The target is a DUF6894 domain-containing protein from Rhizobiaceae.

Target sequence: MPLTEMHRYFFHIRECNGLELDDEGIEFADDVAARFGAISAAKEMVVEAVTCDLKIDGRQLEVMSASGELVAVIPLRSVIKV

Starting antibody Fv, with heavy chain (HC) and light chain (LC) each numbered sequentially: VH: QVQLQESGPGLVKPSETLSLTCTVSGFSVSKANLHWVRQAPGKGLEWLGVIYESGSINYNTPFTSRLTISVDTSKNQFSLKLSSVTAADTAVYYCARAEHGAFEHWGQGTLVTVSS VL: EIVLTQSPDFQSVTPKEKVTITCRASQSVYTNLHWYQQKPDQSPKLLIKHATVLESGIPSRFSGSGSGTDFTLTINSLEAEDAATYYCQQVSKDIYTFGQGTKLEIK

Predicted structure:
Amino acid sequence: MPLTEMHRYFFHIRECNGLELDDEGIEFADDVAARFGAISAAKEMVVEAVTCDLKIDGRQLEVMSASGELVAVIPLRSVIKV
Amino acid sequence: QVQLQESGPGLVKPSETLSLTCTVSGFSVSKANLHWVRQAPGKGLEWLGVIYESGSINYNTPFTSRLTISVDTSKNQFSLKLSSVTAADTAVYYCARAEHGAFEHWGQGTLVTVSS
Amino acid sequence: EIVLTQSPDFQSVTPKEKVTITCRASQSVYTNLHWYQQKPDQSPKLLIKHATVLESGIPSRFSGSGSGTDFTLTINSLEAEDAATYYCQQVSKDIYTFGQGTKLEIK
């Protein structure tokens, strides 16, 4: 039995040629926690893209709540400090 | 195959309660986000309310005092009750299942007329 | 509450022409906008989800574009069977809203 109430969020990946839906989802306590989780996931995706010579521009995470509302949009380039 | 089917009386008298049932198949009623939407004759679509997979319920603002959505998991059904109806509540009523906030599956709709 | 305003309300169109319908949101919905087709005496049918994603089974002449507040549904080469009313829809703060509808008729 969980000690805190958790909510399911979906990290969809939008690219210039499509949208990859996250049908599994990840549980977080609230929108703030989900946003931090998505920033962390975006950083991991940037590391993978650099390592595998994949494109970063035009890609973003779209953070969706269980109601189907987008609560954040995180372009992959935005997590890079240059 | 995902299917939804509305049922209930087609005629309701003013001031009474409109009651409809949506029977679903191909999925459990407790494992989906389920909605009621209506359409008055010749008019646009109007969202009424939702019951989420979590059990949370939300109603469109004009209906918060009159609308009740409930679920019966043993019959794989969810229901609508709208109290104190008037002629303005005459409409085709749809049940629908949403995926990520989009209504991917709809029932066929049932016309409910509010008349003396 | 976010208001969705469609344009035009009504359009009479000729087969094989390109048709464009717009939906404007009163506040940004990012890419979270969906399009439906409703033919007379039928249930609505999802055409486009998440602004640009064509629903399975929908002909490729339909496409969607836009983000933020301005969205477009395009029918590249109109067919007679496309005579219908079209609706956009979004969700924000657990409230789901539809545009007022755009009716297309064939000349």

All structures and outcomes here are computed predictions, not laboratory measurements.

Round 1 changes LC Val91 to Asn, and the variant is predicted to lose much of its affinity relative to the starting design, which serves as the reference. The valine, in CDR-L3, rests against target Gly68, whereas the asparagine variant cannot be placed reliably on the target. The two side chains are similar in size, so the likely cost is putting a polar amide where a nonpolar group fits.

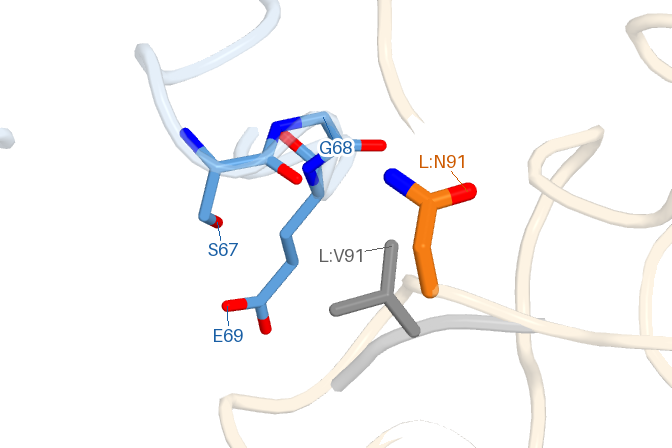
LC Val91 to Asn, overlaid on the reference pose near target Ser67, Gly68 and Glu69, with the old side chain gray, the new one orange and target residues blue. Each close-up shows one of several predicted models, with close polar atoms joined by dashes; some don't hold up in repeat predictions, and the text doesn't count them.

Round 2 combines HC Tyr52 to Phe with LC Val53 to Tyr, making the binder inferior to the reference in predicted binding. HC residue 52 loses its hydroxyl but still lies against target Ser67, and the enlarged LC residue 53 still meets target Leu19. LC Asp94 even gains a hydrogen bond to target Ser67, so the contacts do not explain the decline.

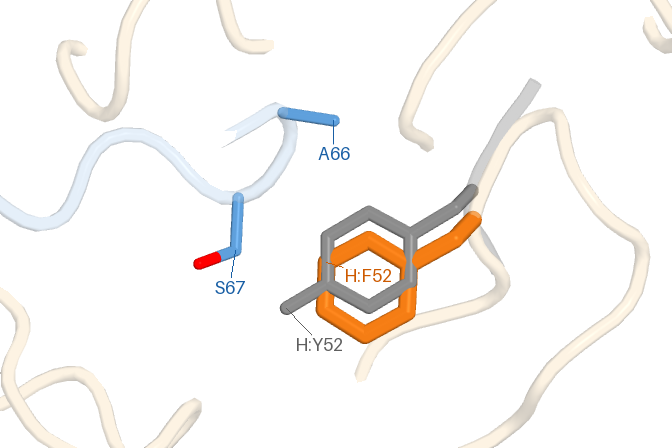
HC Tyr52 to Phe, beside target Ala66 and Ser67.

In round 3, the mutations HC His100 to Tyr and LC Ser92 to Gln severely compromise predicted affinity. The histidine, in CDR-H3, nestles among target Phe10, His12, Leu21 and Met64 and hydrogen-bonds to target Asp23, while the serine only grazes target Glu69. No dependable binding mode emerges for the variant. Tyrosine may be too long for the histidine's niche, although the paired mutations cannot be judged separately.

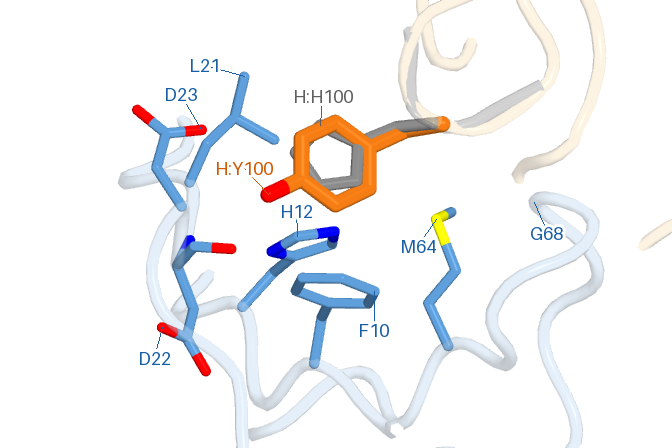
HC His100 to Tyr, overlaid on the reference pose among target Phe10, His12, Leu21, Asp23 and Met64.

Following LC Thr31 to Asp in round 4, the modelled complex shows greatly impaired binding. The threonine, in CDR-L1, leans on target Arg14 and hydrogen-bonds to both that residue and target Glu62. The variant's placement is uncertain. A neutral hydroxyl can partner either charge, whereas a carboxylate that suits the arginine probably repels the glutamate.

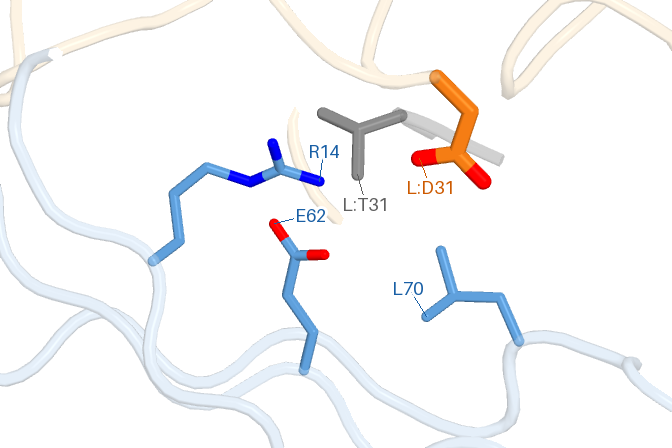
LC Thr31 to Asp, with target Arg14, Glu62 and Leu70.

Round 5 pairs LC Thr31 to Ser with LC Thr52 to Asp, and this variant is expected to associate with the target more readily than the reference. LC Ser31 gives up threonine's packing but keeps the hydrogen bonds to target Arg14 and Glu62. In CDR-L2, LC Asp52 turns a hydrogen bond with target Arg14 into a salt bridge, and elsewhere LC Val91 gains contact with target Glu69. The charge pairing is a plausible source of the gain, though neither mutation is tested alone. Both are carried into the new reference.

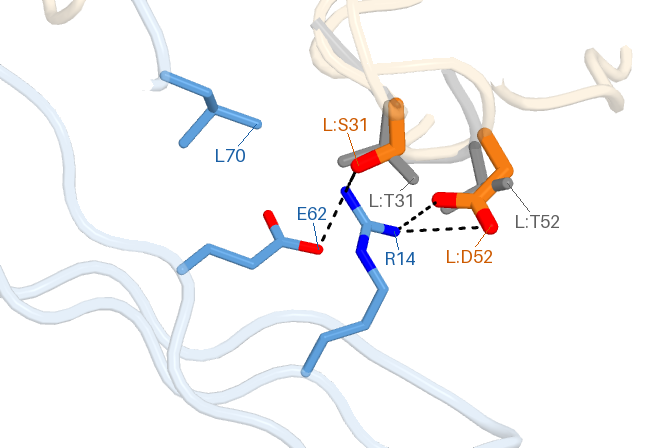
LC Thr31 to Ser and LC Thr52 to Asp, with target Arg14, Glu62 and Leu70.

In round 6, HC Tyr52 to Val and HC Gly101 to Tyr are predicted to make the antibody bind far worse. In the reference, HC Tyr52 lies against target Ser67, and HC Gly101 brushes target Ser67 and Gly68. The variant finds no convincing fit. Valine may fall short of this target loop, while a ring in place of glycine may crowd it.

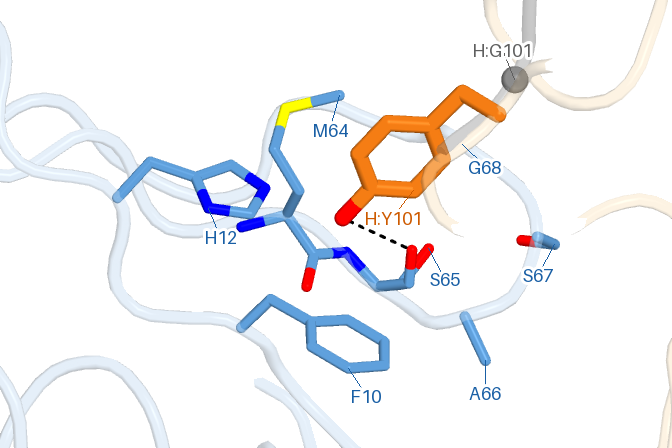
HC Gly101 to Tyr, near target Phe10, His12 and Met64 through Gly68.

Round 7 introduces LC Ser92 to Tyr and LC Lys93 to Arg, and the variant loses predicted affinity. In the current reference, LC Ser92 hydrogen-bonds to target Glu69, which the tyrosine hardly touches. LC Arg93 preserves the lysine's backbone hydrogen bond to the same glutamate. Loss of the serine's bond is thus the likelier cause, but the arginine may also contribute.

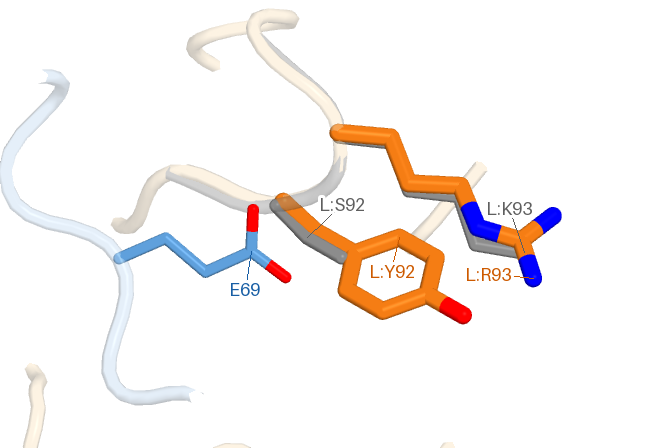
LC Ser92 to Tyr and LC Lys93 to Arg, beside target Glu69.

In round 8, LC Asp52 to Ser and LC Asp94 to Gly leave the binder far inferior to the reference in computed binding. LC Asp52 supplies the salt bridge to target Arg14, whereas LC Asp94 only skims target Ser67 and Glu69. The variant has no well-defined position on the target. Removing the charge pair probably matters, and glycine may also loosen CDR-L3.

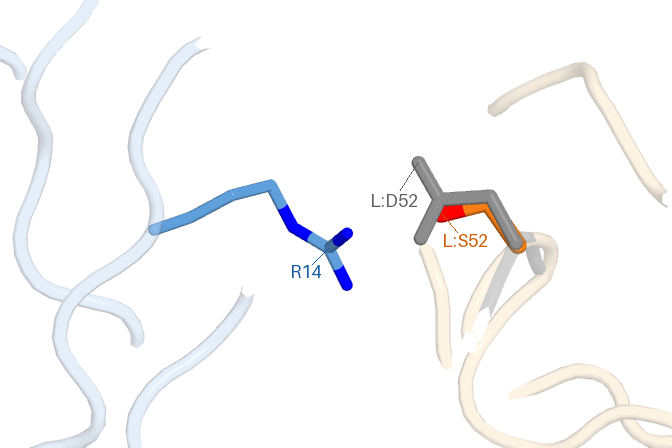
LC Asp52 to Ser, overlaid on the reference pose beside target Arg14.

In round 9, the mutations LC Ser31 to Arg and LC Ser92 to Pro sharply compromise predicted affinity. Where LC Ser31 hydrogen-bonds to target Arg14 and Glu62, the new arginine presses its positive charge close to that of target Arg14. Proline drops the hydrogen bond to target Glu69 and makes no lasting contact, and LC Val91 and Lys93 lose their hold on that glutamate too. Charge repulsion and a disturbed CDR-L3 may share the blame.

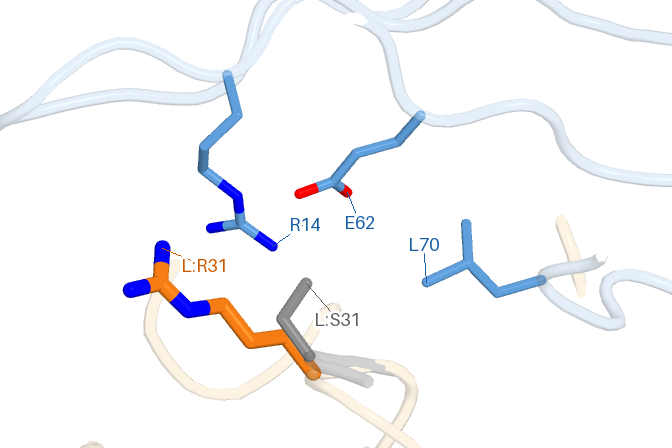
LC Ser31 to Arg, with target Arg14, Glu62 and Leu70.

Following LC Val91 to Trp in round 10, the modelled complex shows severely impaired binding. Valine fits against target Ser67, Gly68 and Glu69, but tryptophan yields no trustworthy arrangement, presumably because its indole is too bulky. Together with the asparagine result, this suggests that the position needs a side chain both small and nonpolar.

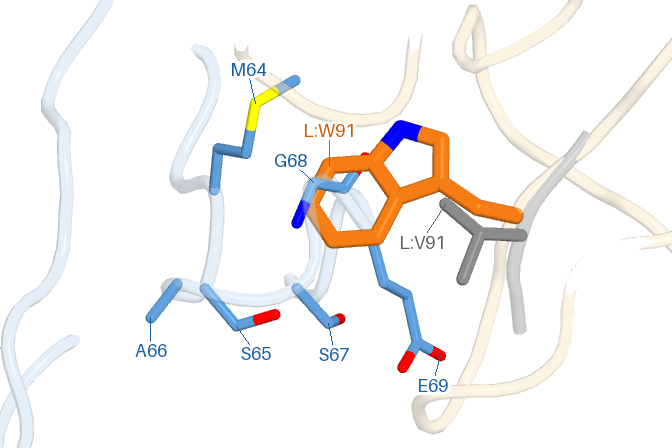
LC Val91 to Trp, overlaid on the reference pose along target Met64 through Glu69.

Round 11 makes LC Val29 to Ile and LC Tyr30 to Phe, giving a variant expected to associate more readily than the reference. LC residue 29 still makes only glancing contact with target Leu70, and the ring at LC residue 30 still covers target Leu70 and Val73. Elsewhere, LC Val91 loses contact with target Glu69. Phenylalanine may better suit the nonpolar patch, but the contacts offer no clear explanation. This variant becomes the reference.

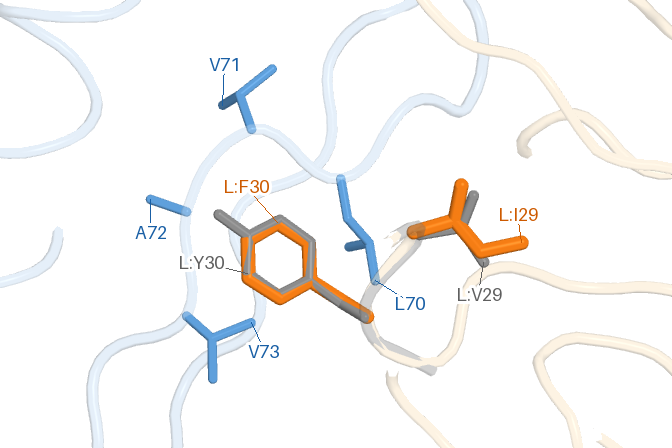
LC Val29 to Ile and LC Tyr30 to Phe, beside target Leu70 through Val73.

In round 12, HC His100 to Ile and LC His50 to Trp are predicted to make the antibody bind much worse. HC His100 sits against target Phe10, His12 and Met64 and hydrogen-bonds to target Asp23. LC His50 contacts target Leu19 and has a backbone hydrogen bond to target Arg14. The variant's contacts cannot be assigned with confidence, but isoleucine has no polar group to offer the aspartate, and tryptophan may be too large for its site.

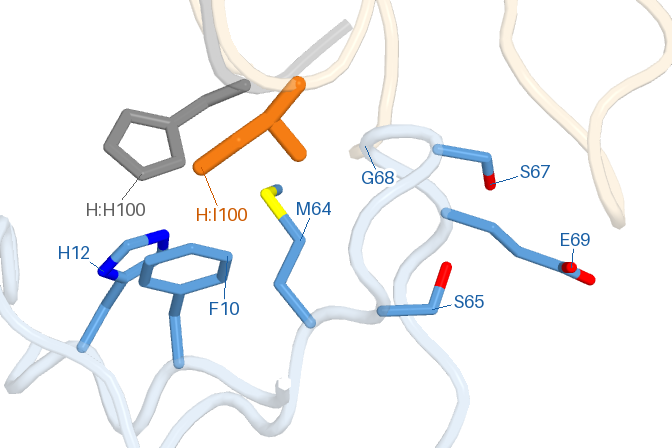
HC His100 to Ile, overlaid on the reference pose near target Phe10, His12 and Met64.

Round 13 tests HC Asn33 to Ile with HC His100 to Lys, and the variant loses a great deal of predicted affinity. The asparagine, in CDR-H1, hydrogen-bonds to the backbone of target Ala66, which an isoleucine side chain cannot do. Lysine could in principle pair with target Asp23, but it lacks the flat ring that histidine sets against target Phe10, His12 and Met64. No reliable complex emerges, and either change could be responsible.

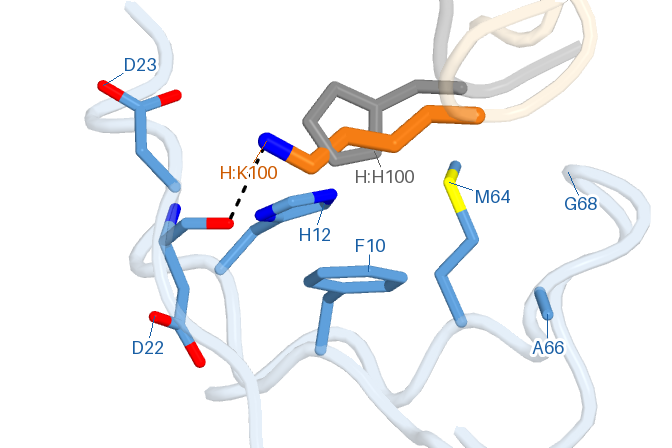
HC His100 to Lys, among target Phe10, His12, Asp23 and Met64.

In round 14, LC Val91 to Glu and LC Tyr96 to Val make the binder greatly inferior to the reference in predicted binding. LC Val91 rests on target Ser67 and Gly68, and LC Tyr96 hydrogen-bonds to the backbone of target Ser67. How the variant would sit is unresolved. The glutamate may be repelled by nearby target Glu69, and the new valine lacks tyrosine's reach and hydroxyl.

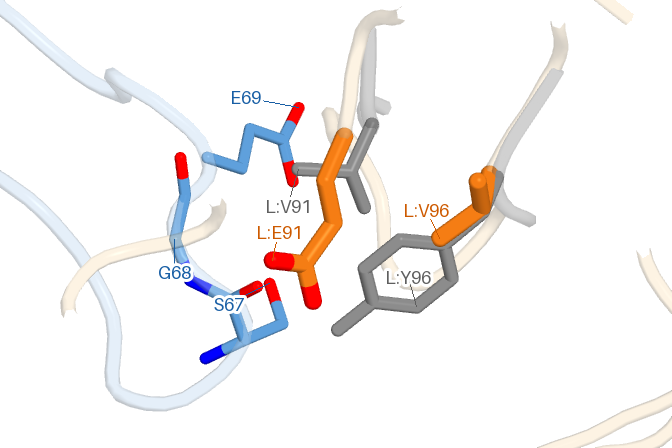
LC Val91 to Glu and LC Tyr96 to Val, overlaid on the reference pose near target Ser67, Gly68 and Glu69.

In round 15, the LC Asn32 to Ser mutation boosts predicted affinity. Like asparagine, serine hydrogen-bonds to the backbone of target Gly68 and lies against target Leu70, and LC Val91 now regains contact with target Glu69. The shorter CDR-L1 side chain may let the target loop settle more snugly. The regained contact is an uncertain explanation, since round 11 improves while losing it. The serine joins the reference.

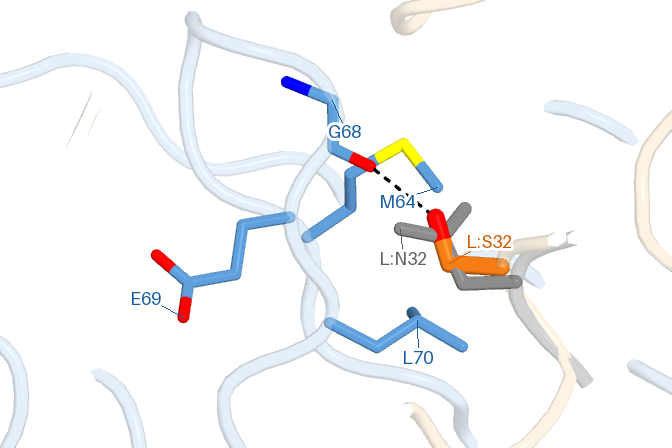
LC Asn32 to Ser, with target Met64, Gly68, Glu69 and Leu70.

Following LC His50 to Asp and LC Ser92 to Tyr in round 16, the modelled complex shows heavily impaired binding. The histidine lies against target Leu19 and the serine hydrogen-bonds to target Glu69, whereas the variant has no credible bound geometry. The same tyrosine features in the milder decline of round 7, so the further loss may reflect a charged aspartate suiting the leucine poorly.

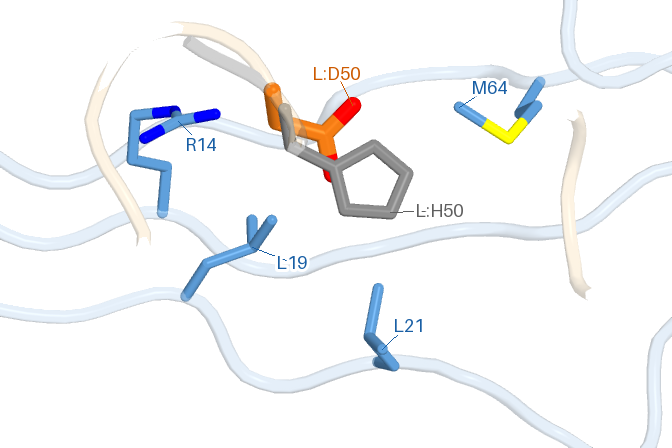
LC His50 to Asp, overlaid on the reference pose near target Arg14, Leu19, Leu21 and Met64.

The best design overall is that of round 15, predicted to bind far better than the start. Its mutations all lie in the LC: Val29 to Ile, Tyr30 to Phe, Thr31 to Ser, Asn32 to Ser and Thr52 to Asp.

Final sequence: VH: QVQLQESGPGLVKPSETLSLTCTVSGFSVSKANLHWVRQAPGKGLEWLGVIYESGSINYNTPFTSRLTISVDTSKNQFSLKLSSVTAADTAVYYCARAEHGAFEHWGQGTLVTVSS VL: EIVLTQSPDFQSVTPKEKVTITCRASQSIFSSLHWYQQKPDQSPKLLIKHADVLESGIPSRFSGSGSGTDFTLTINSLEAEDAATYYCQQVSKDIYTFGQGTKLEIK

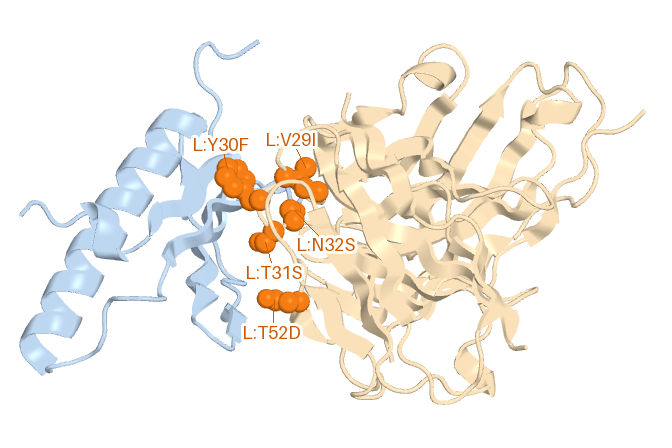
The whole final complex, with the target pale blue, the binder pale orange and side chains that differ from the start as orange spheres.

Around target Arg14 and Glu62, the predictions favor careful placement of charge: an aspartate at LC 52 to pair with the arginine, and a small neutral hydroxyl at LC 31 to bond with both. On the target's nonpolar surfaces, they favor LC Phe30 over target Leu70 and Val73, and LC His50 and Val53 against target Leu19. HC His100 combines ring packing on target Phe10, His12, Leu21 and Met64 with a hydrogen bond to target Asp23.

Along the target loop from Ala66 to Leu70, the predictions favor compact side chains, nonpolar at LC 91 and serine at LC 32 and 92. HC Asn33 and LC Tyr96 bond to this loop's backbone, and HC Tyr52 rests against it.

The clearest things to avoid, each tested alone, are an acid at LC 31 and a polar or bulky residue at LC 91. On the less direct evidence of paired mutations, the predictions also disfavor replacing HC His100 or LC His50, removing the charge at LC 52, placing arginine at LC 31, and adding bulk at HC 101 or LC 92.